# Shaping a minibinder against a DUF3467 protein

The target was a DUF3467 domain-containing protein from a Trueperaceae bacterium. Its binding site comprised the edge of a beta sheet, the adjoining sheet face, nearby loops and the C-terminal tail.

Target sequence: MADDQGRPNAPQGARPMKLEIDAETAKGRFVNAAIVTHTEDAFFIDFALAYPRQPVRVLGRMIMSPQHAKALLRTLADNVARFEKRVGEIPERPLPNVGQGDTEPSN

Starting minibinder, 91 residues: MSEEERKLAERTIREAEEIIRKYGAKGKVEYDPVSMTWFIRIFVNGYVVDIVLDIKPFSGRLDDEWKRQILNFVDSLLFLIKTGRYSFRLQ

In silico complex, binder last:
């Protein structure tokens, strides 16, 4: 009965993984631009702030596997769809040219 | 969007694509006036580089300063890519 106040039958390392975020990261960073490219092994997403009369500033580079990039795309698309259902359609015109196929422009 | 603004966007597109060609690259530039967003695809150094860029002009209208900023961005990006100062390498 002696060590019940200590309790813990579970080893320290067996605890479930938890989420941590420091105060600086929790502040967040506003972005209104992105530069996306990939290599054979990775996607690079550079999130940037474009503000008038200033250079475009890359605020963070995120590097992820192609598999994770694809999963993130689906997750973001689903979240945007939920937003539009609850809040309203996000206006945009259909743009089949730039995001369609990898055909180089003749221009 | 006014007729003046539409013409300015079209000129900006043409001039941005000229800059892309100046660096020996290929690309396509589009502007969506509803979201006020630029979409740019550049084929350079064996990469396909896609840019989405939401710059709002101070005046609330498309103007020559806004055009200059788009063109400066395209030029600076290509310069940095071509000189190796902006690259996609894992450390």
């Amino acid at each position: 009965m002696a060590d019940d106040q200590g309790r813990p039958n579970a080893p320290q390392g067996a605890r479930p993984m938890k989420l941590e975020i420091d105060a600086e990261t929790a502040k967040g960073r506003f972005v209104n631009a992105a530069i996306v490219t990939h290599t054979e092994d990775a996607f690079f997403i550079d999130f940037a702030l474009a503000y008038p009369r200033q250079p475009v500033r890359v605020l963070g580079r995120m590097i992820m596997s192609p598999q994770h990039a694809k999963a993130l795309l689906r997750t973001l698309a689903d979240n945007v769809a939920r937003f539009e259902k609850r809040v309203g359609e996000i206006p945009e015109r259909p743009l089949p040219n730039v995001g369609q196929g990898d055909t180089e422009p003749s221009n | 969007m006014s007729e003046e603004e539409r013409k300015l966007a079209e000129r900006t597109i043409r001039e941005a694509e000229e800059i892309i060609r100046k660096y020996g690259a290929k690309g396509k530039v589009e502007y969506d006036p509803v979201s006020m967003t630029w979409f740019i695809r550049i084929f350079v150094n064996g990469y396909v580089v896609d840019i989405v860029l939401d710059i709002k002009p101070f005046s609330g209208r498309l103007d020559d300063e806004w055009k200059r900023q788009i063109l400066n961005f395209v030029d600076s990006l290509l310069f940095l890519i071509k000189t190796g100062r902006y690259s996609f390498r894992l450390q």

All structures and binding outcomes described here were computed, not measured. In the starting model, the binder's third strand paired with the target's edge strand, Asn32 to Thr37. Its second helix met the target loop around Pro52, its first two strands met the target's tail, and its C-terminal loop lay across the sheet face. Each candidate was made from the baseline, the best design so far, and compared with it.

## The binder's loops and their surroundings

The first candidate carried F43L/F58M. Binder Phe43 had rested against Glu104 and Pro105 in the target's tail, and Phe58 against target Tyr51 and Pro52. This binder roughly matched the baseline in predicted binding and was not kept. Leu43 made no lasting contact, while Met58 retained Pro52, suggesting that neither aromatic ring was essential in the starting design.

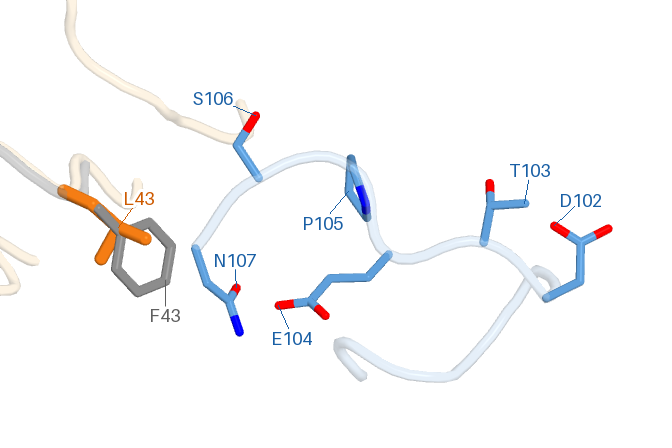
F43L near target Asp102 to Asn107, with the old side chain in gray, the new one in orange and target residues in blue. Each close-up shows one of several predicted models, with close polar atoms joined by dashes; the description keeps to bonds found in a majority of the models.

Next came F88W/Q91R. Binder Phe88 had covered target Thr37 and Phe44, whereas Gln91 had no stable partner. The pair rendered the binder more potent in predicted binding and entered the baseline. Trp88 covered the same residues, Arg91 stayed free, and binder Trp66 gained contact with target Pro52. The larger indole may have suited the sheet face, but the substitutions' effects were not separated.

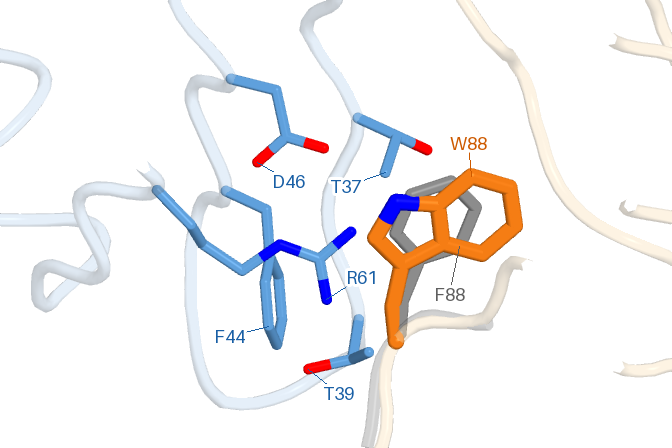
F88W with target Thr37, Thr39, Phe44, Asp46 and Arg61.

F73S/L90T changed binder Phe73, which had touched target Ile35 and Val56, and Leu90, which had touched target Phe44. Adding these substitutions was expected to make binding far weaker. The binder could not be placed reliably on the target. Small hydroxyl-bearing side chains probably covered these hydrophobic patches poorly, though either change could have dominated.

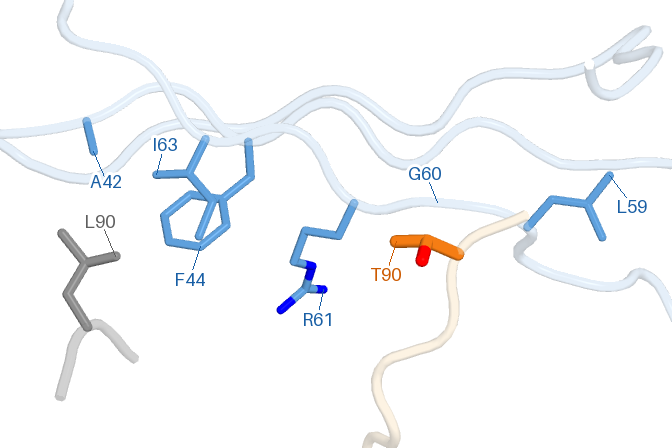
L90T laid onto the earlier design's pose, near target Phe44, Arg61 and Ile63.

F43L/F58Y revisited earlier positions. In this baseline, binder Phe43 lacked a steady partner, while Phe58 nestled among target Phe30, Asn32, Leu49 and Tyr51. Put simply, the modelled binder stuck far less tightly. It shifted on the target, leaving Tyr58 against target Pro52 and Arg53, and Leu43 grazing Pro105. The added hydroxyl may have fitted poorly where phenylalanine had sat, but F58Y was not tested alone.

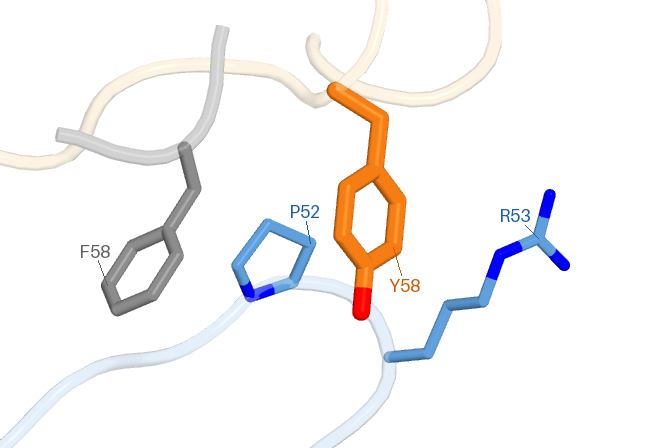
F58Y near target Pro52 and Arg53, with the old binder laid onto the new pose.

In E30Y/Y86A, binder Glu30 had only brushed target Arg93, while Tyr86 had lain against target Ile35 and hydrogen-bonded to Asp46. On evaluation, this candidate was predicted to be a far looser binder than the baseline. Tyr30 hydrogen-bonded to Arg93 and reached target Leu95 and Pro96, and Ala86 bonded through its backbone to target Arg61. Losing the ring and hydroxyl of Tyr86 was a plausible cost, although position 30 could also have contributed.

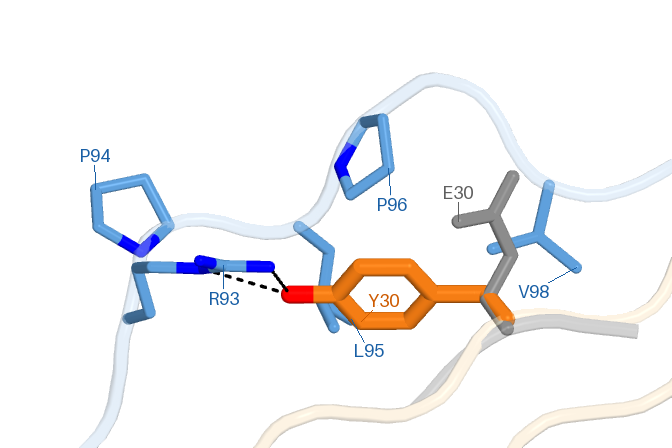
E30Y with target Arg93, Pro94, Leu95, Pro96 and Val98.

F58M/S87E replaced binder Phe58, seated by target Phe30 and Tyr51, and Ser87, whose backbone had bonded to target Arg61. Following these substitutions, the complex showed greatly impaired computed binding, and no dependable arrangement emerged. Methionine had been tolerated in the first candidate, so either glutamate was disruptive or the phenyl ring mattered more in its newer surroundings.

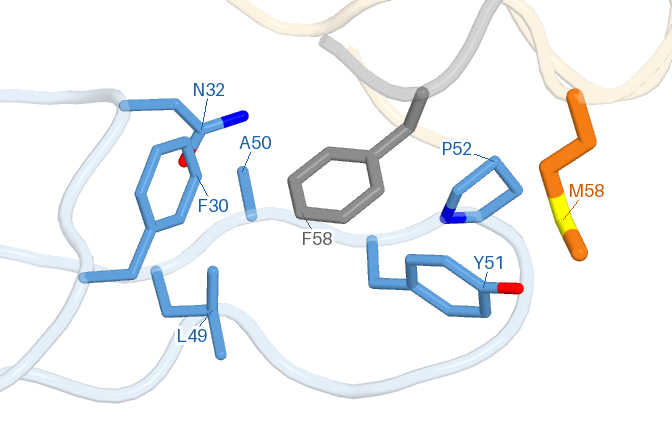
F58M laid onto the earlier design's pose, near target Phe30, Asn32, Leu49 and Tyr51.

## The paired strand

V49S lay in the binder's third strand, where valine had lightly contacted target Ile35, Val36 and Thr37. The binder carrying it underperformed the baseline in predicted binding. Ser49 hydrogen-bonded to Thr37, but the backbone bond from binder Val48 to that residue disappeared. Valine favors strand geometry, so serine may have loosened the pairing.

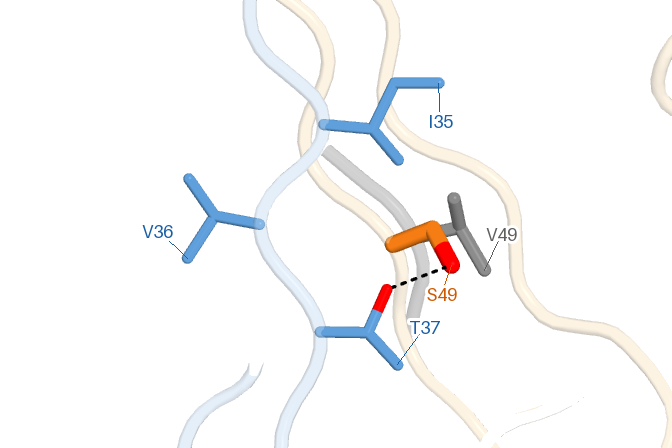
V49S beside target Ile35, Val36 and Thr37.

Y47R replaced a binder tyrosine that had skimmed target Thr37, His38 and Thr39. It rendered the modelled binder less potent. Arg47 leaned on Thr37 and bonded to the backbone of His38, while binder Trp66 left target Pro52. The new bond perhaps failed to repay the cost of ordering a flexible, charged side chain.

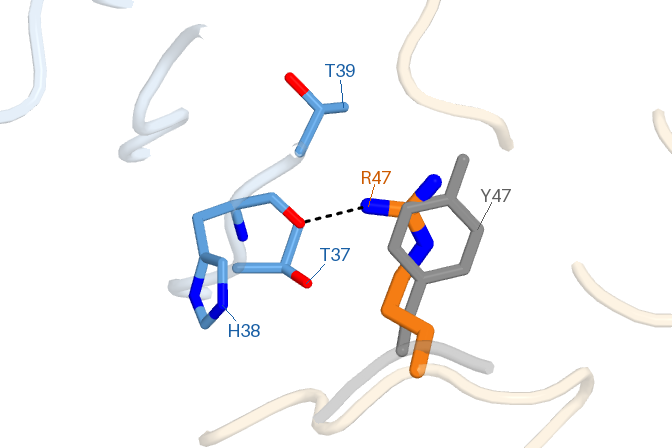
Y47R near target Thr37, His38 and Thr39, with the old binder laid onto the new pose.

## The target's tail and sheet

R41K altered the binder's second strand. Arg41 had formed a salt bridge with target Asp102 at the start but had no persistent contact in this baseline. The substitution was expected to make binding weaker. Lys41 was likewise unengaged, and although contacts rearranged around target Pro52, they offered no clear explanation.

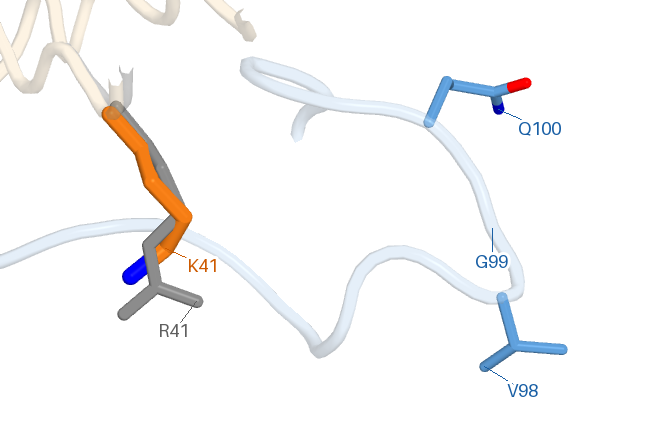
R41K near target Val98, Gly99 and Gln100.

E30L replaced the first-strand glutamate that had brushed target Arg93. In short, this binder was predicted to stick less tightly. Leu30 found no regular partner. Removing a negative charge near arginine may have cost an attraction that did not require close contact.

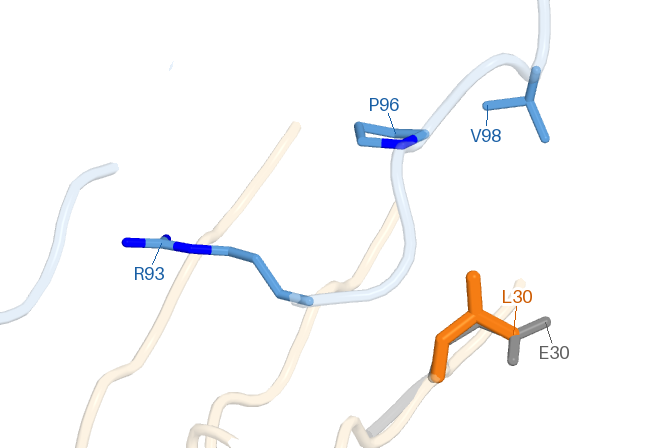
E30L near target Arg93, Pro96 and Val98.

Q69N/W88F shortened binder Gln69, which had hydrogen-bonded to the backbone of target Tyr51 and Gln54, and restored phenylalanine over target Thr37 and Phe44. The result was a much looser predicted binder than the baseline. Asn69 instead touched target Pro52 and bonded to the backbone of Arg53, while Phe88 kept the tryptophan's partners. Shorter reach, a smaller ring, or both could have been responsible.

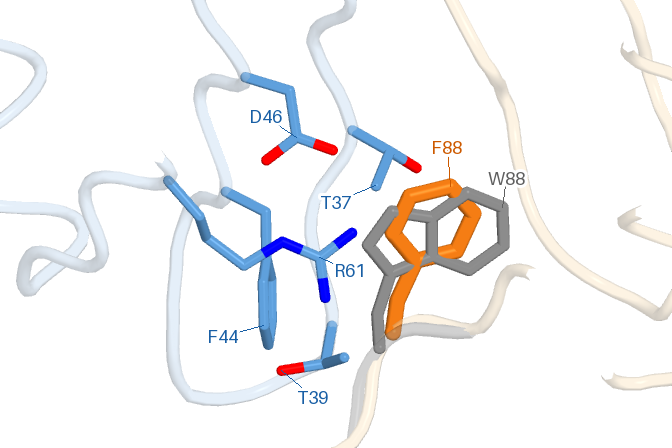
W88F with target Thr37, Thr39, Phe44, Asp46 and Arg61.

E30P returned to the binder glutamate beside target Arg93. Following this substitution, the modelled complex showed impaired binding. Pro30 made no sustained contact. Proline lacks a backbone NH and suits strands poorly, but the similar result with leucine suggested lost charge as a shared cause.

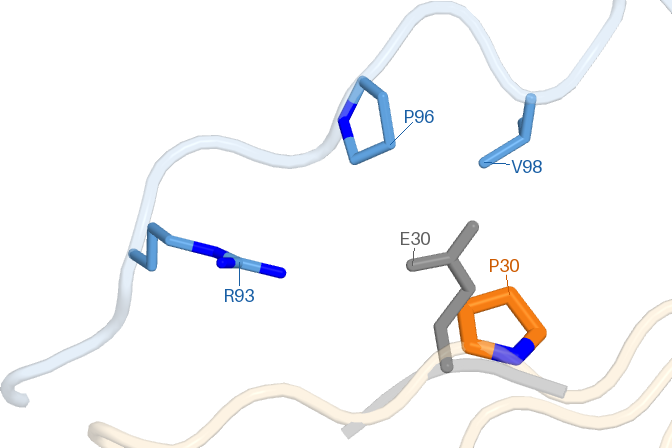
E30P near target Arg93, Pro96 and Val98.

W88K exchanged the binder's indole over target Thr37 and Phe44 for a flexible, charged chain. This candidate fell far below the baseline in predicted binding. Lys88 did not settle on the target, and the backbone bond to target Arg61 passed from binder Ser87 to Tyr86. As a lone substitution, it supported the inference that this patch favored a broad nonpolar surface.

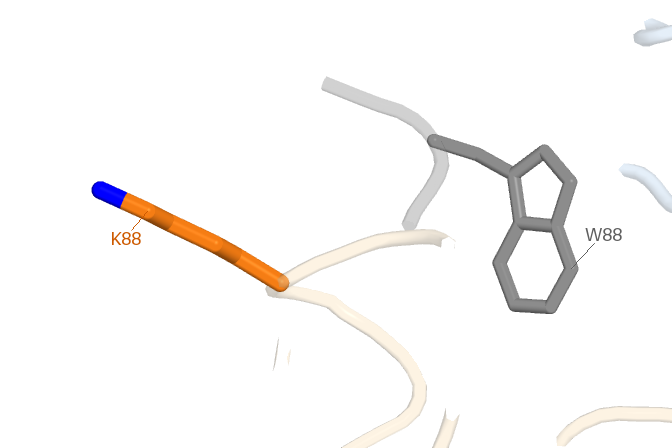
W88K, with the old binder laid onto the new pose and no target residue close enough to draw.

E30A/L77I changed binder Glu30, at the fringe of target Arg93, and Leu77, a second-helix residue without a steady target partner. Together they were expected to weaken binding. Ala30 met target Leu95 and Val98, and Ile77 reached target Ile35. These added contacts may not have offset the lost charge or isoleucine's lower helix preference.

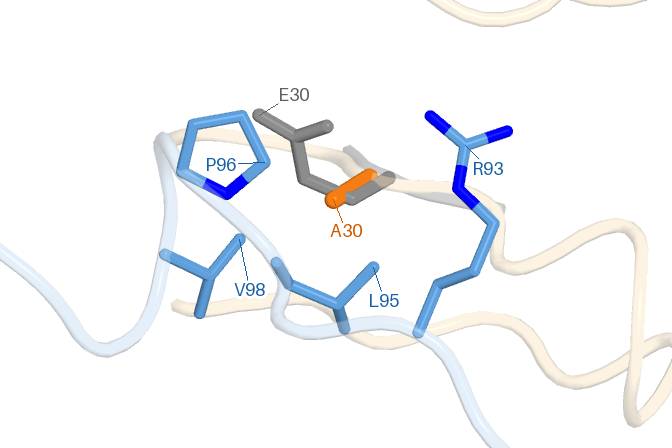
E30A near target Arg93, Leu95, Pro96 and Val98.

V48E altered a third-strand valine whose backbone had bonded to target Thr37. Simply put, the binder stuck less tightly in the prediction. Glu48 preserved that bond, although binder Trp66 lost target Pro52. The local contacts did not explain the result; glutamate's weaker preference for strands was one possibility.

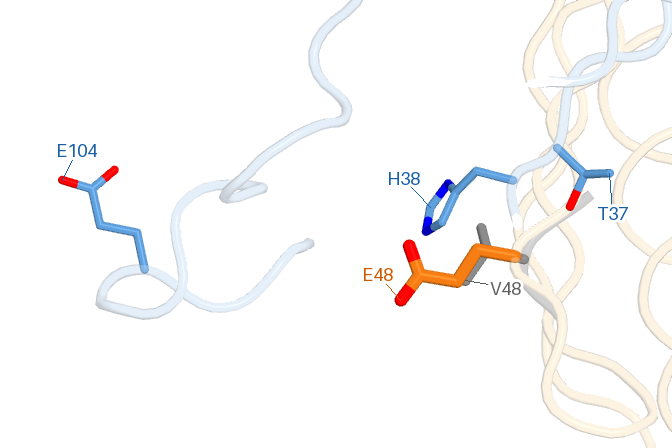
V48E near target Thr37, His38 and Glu104.

V34A trimmed a binder loop residue that had pressed against target Pro91 and Glu92. This candidate was evaluated as a tighter predicted binder and became the baseline. Ala34 only grazed Pro91, while binder Phe39 gained contact with target Arg93. The smaller side chain may have let the tail settle more comfortably against the binder.

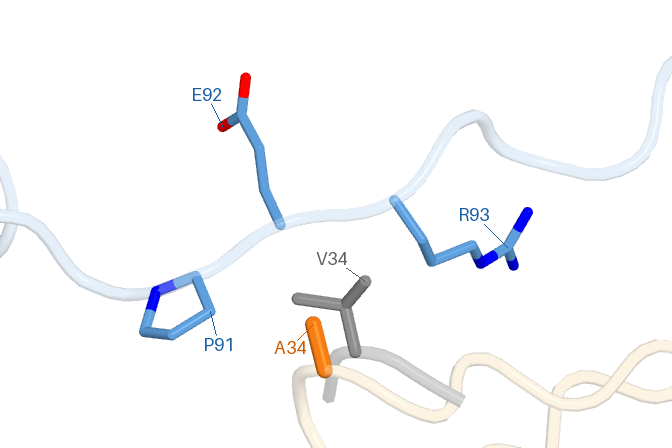
V34A beside target Pro91, Glu92 and Arg93.

## The second helix and the loop before it

R61K changed the binder's own Arg61, a loop residue with no lasting target contact. Following the substitution, computed binding was greatly impaired. Lys61 also stayed clear of the target, but binder Pro57 and Phe58 lost target Phe30, and binder Leu53 lost target Ala50. Arginine may therefore have helped indirectly, by supporting the loop's shape.

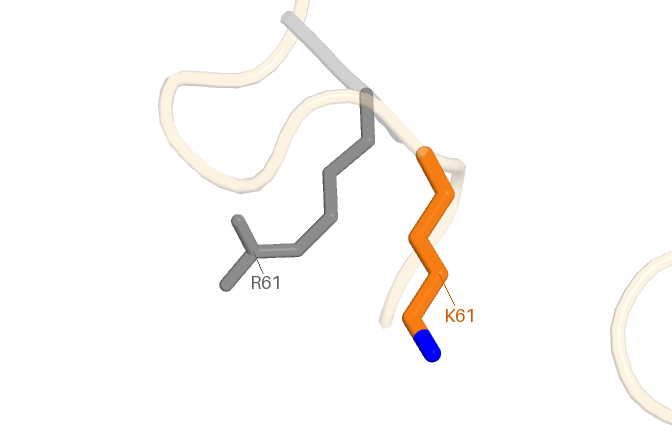
R61K in the binder, with no target residue close enough to draw.

Q69L replaced the helix glutamine that had hydrogen-bonded to the backbone of target Tyr51 and Gln54. The binder carrying it outperformed the baseline in predicted binding and was kept. Leu69 fitted against target Ala50, Tyr51 and Val56, and binder Phe58 gained contact with target Asn32. Burying nonpolar surface was probably worth more here than hydrogen bonds for which water could compete.

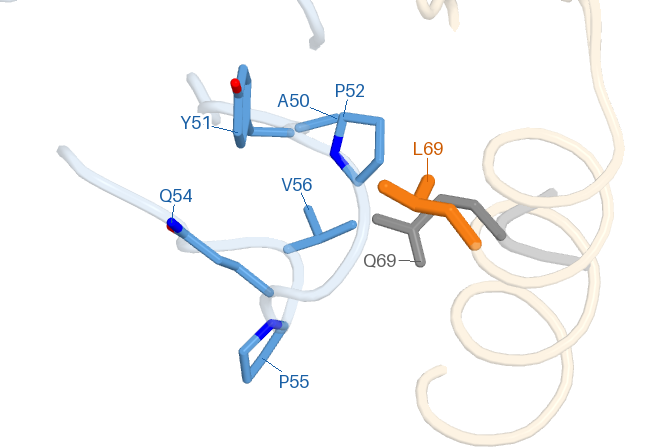
Q69L with target Ala50, Tyr51, Pro52, Gln54, Pro55 and Val56.

## The interface as a whole

The best design carried V34A/Q69L/F88W/Q91R. It was predicted to bind far better than the starting design, with a confidently modelled interface.

Final sequence: MSEEERKLAERTIREAEEIIRKYGAKGKVEYDPASMTWFIRIFVNGYVVDIVLDIKPFSGRLDDEWKRLILNFVDSLLFLIKTGRYSWRLR

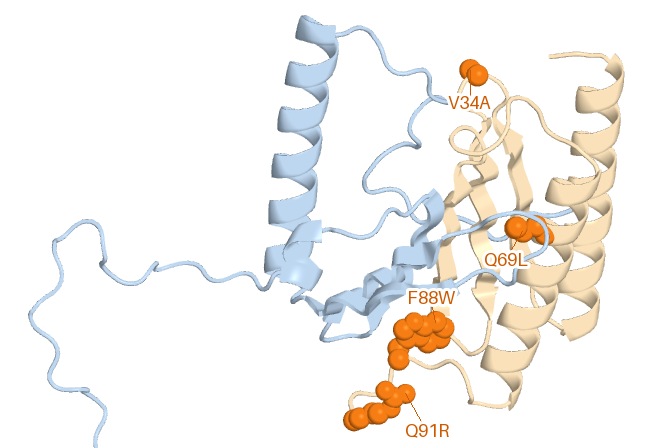
The final complex, with the target in pale blue, the binder in pale orange and side chains that differ from the start as orange spheres.

The predictions favored a binder whose third strand paired with the target's edge through the backbones of Asp50, Val52 and Asp54, with strand-friendly Tyr47, Val48 and Val49 retained. On the sheet face, they favored a large aromatic at binder position 88 over target Thr37 and Phe44. Binder Phe73 and Leu90 supplied further hydrophobic cover, Tyr86 bonded to target Asp46, and Phe58 sat by target Phe30 and Tyr51, although these positions were changed only in pairs.

Elsewhere on the binder, the predictions preferred leucine at 69 against target Ala50, Tyr51 and Val56, a small alanine at 34, and glutamate at 30, which formed a salt bridge with target Arg93 in the final model. They argued against lysine at 88, against trading the strand valines for polar residues, and against swapping binder Arg41 or Arg61 for lysine, conservative though that change appeared.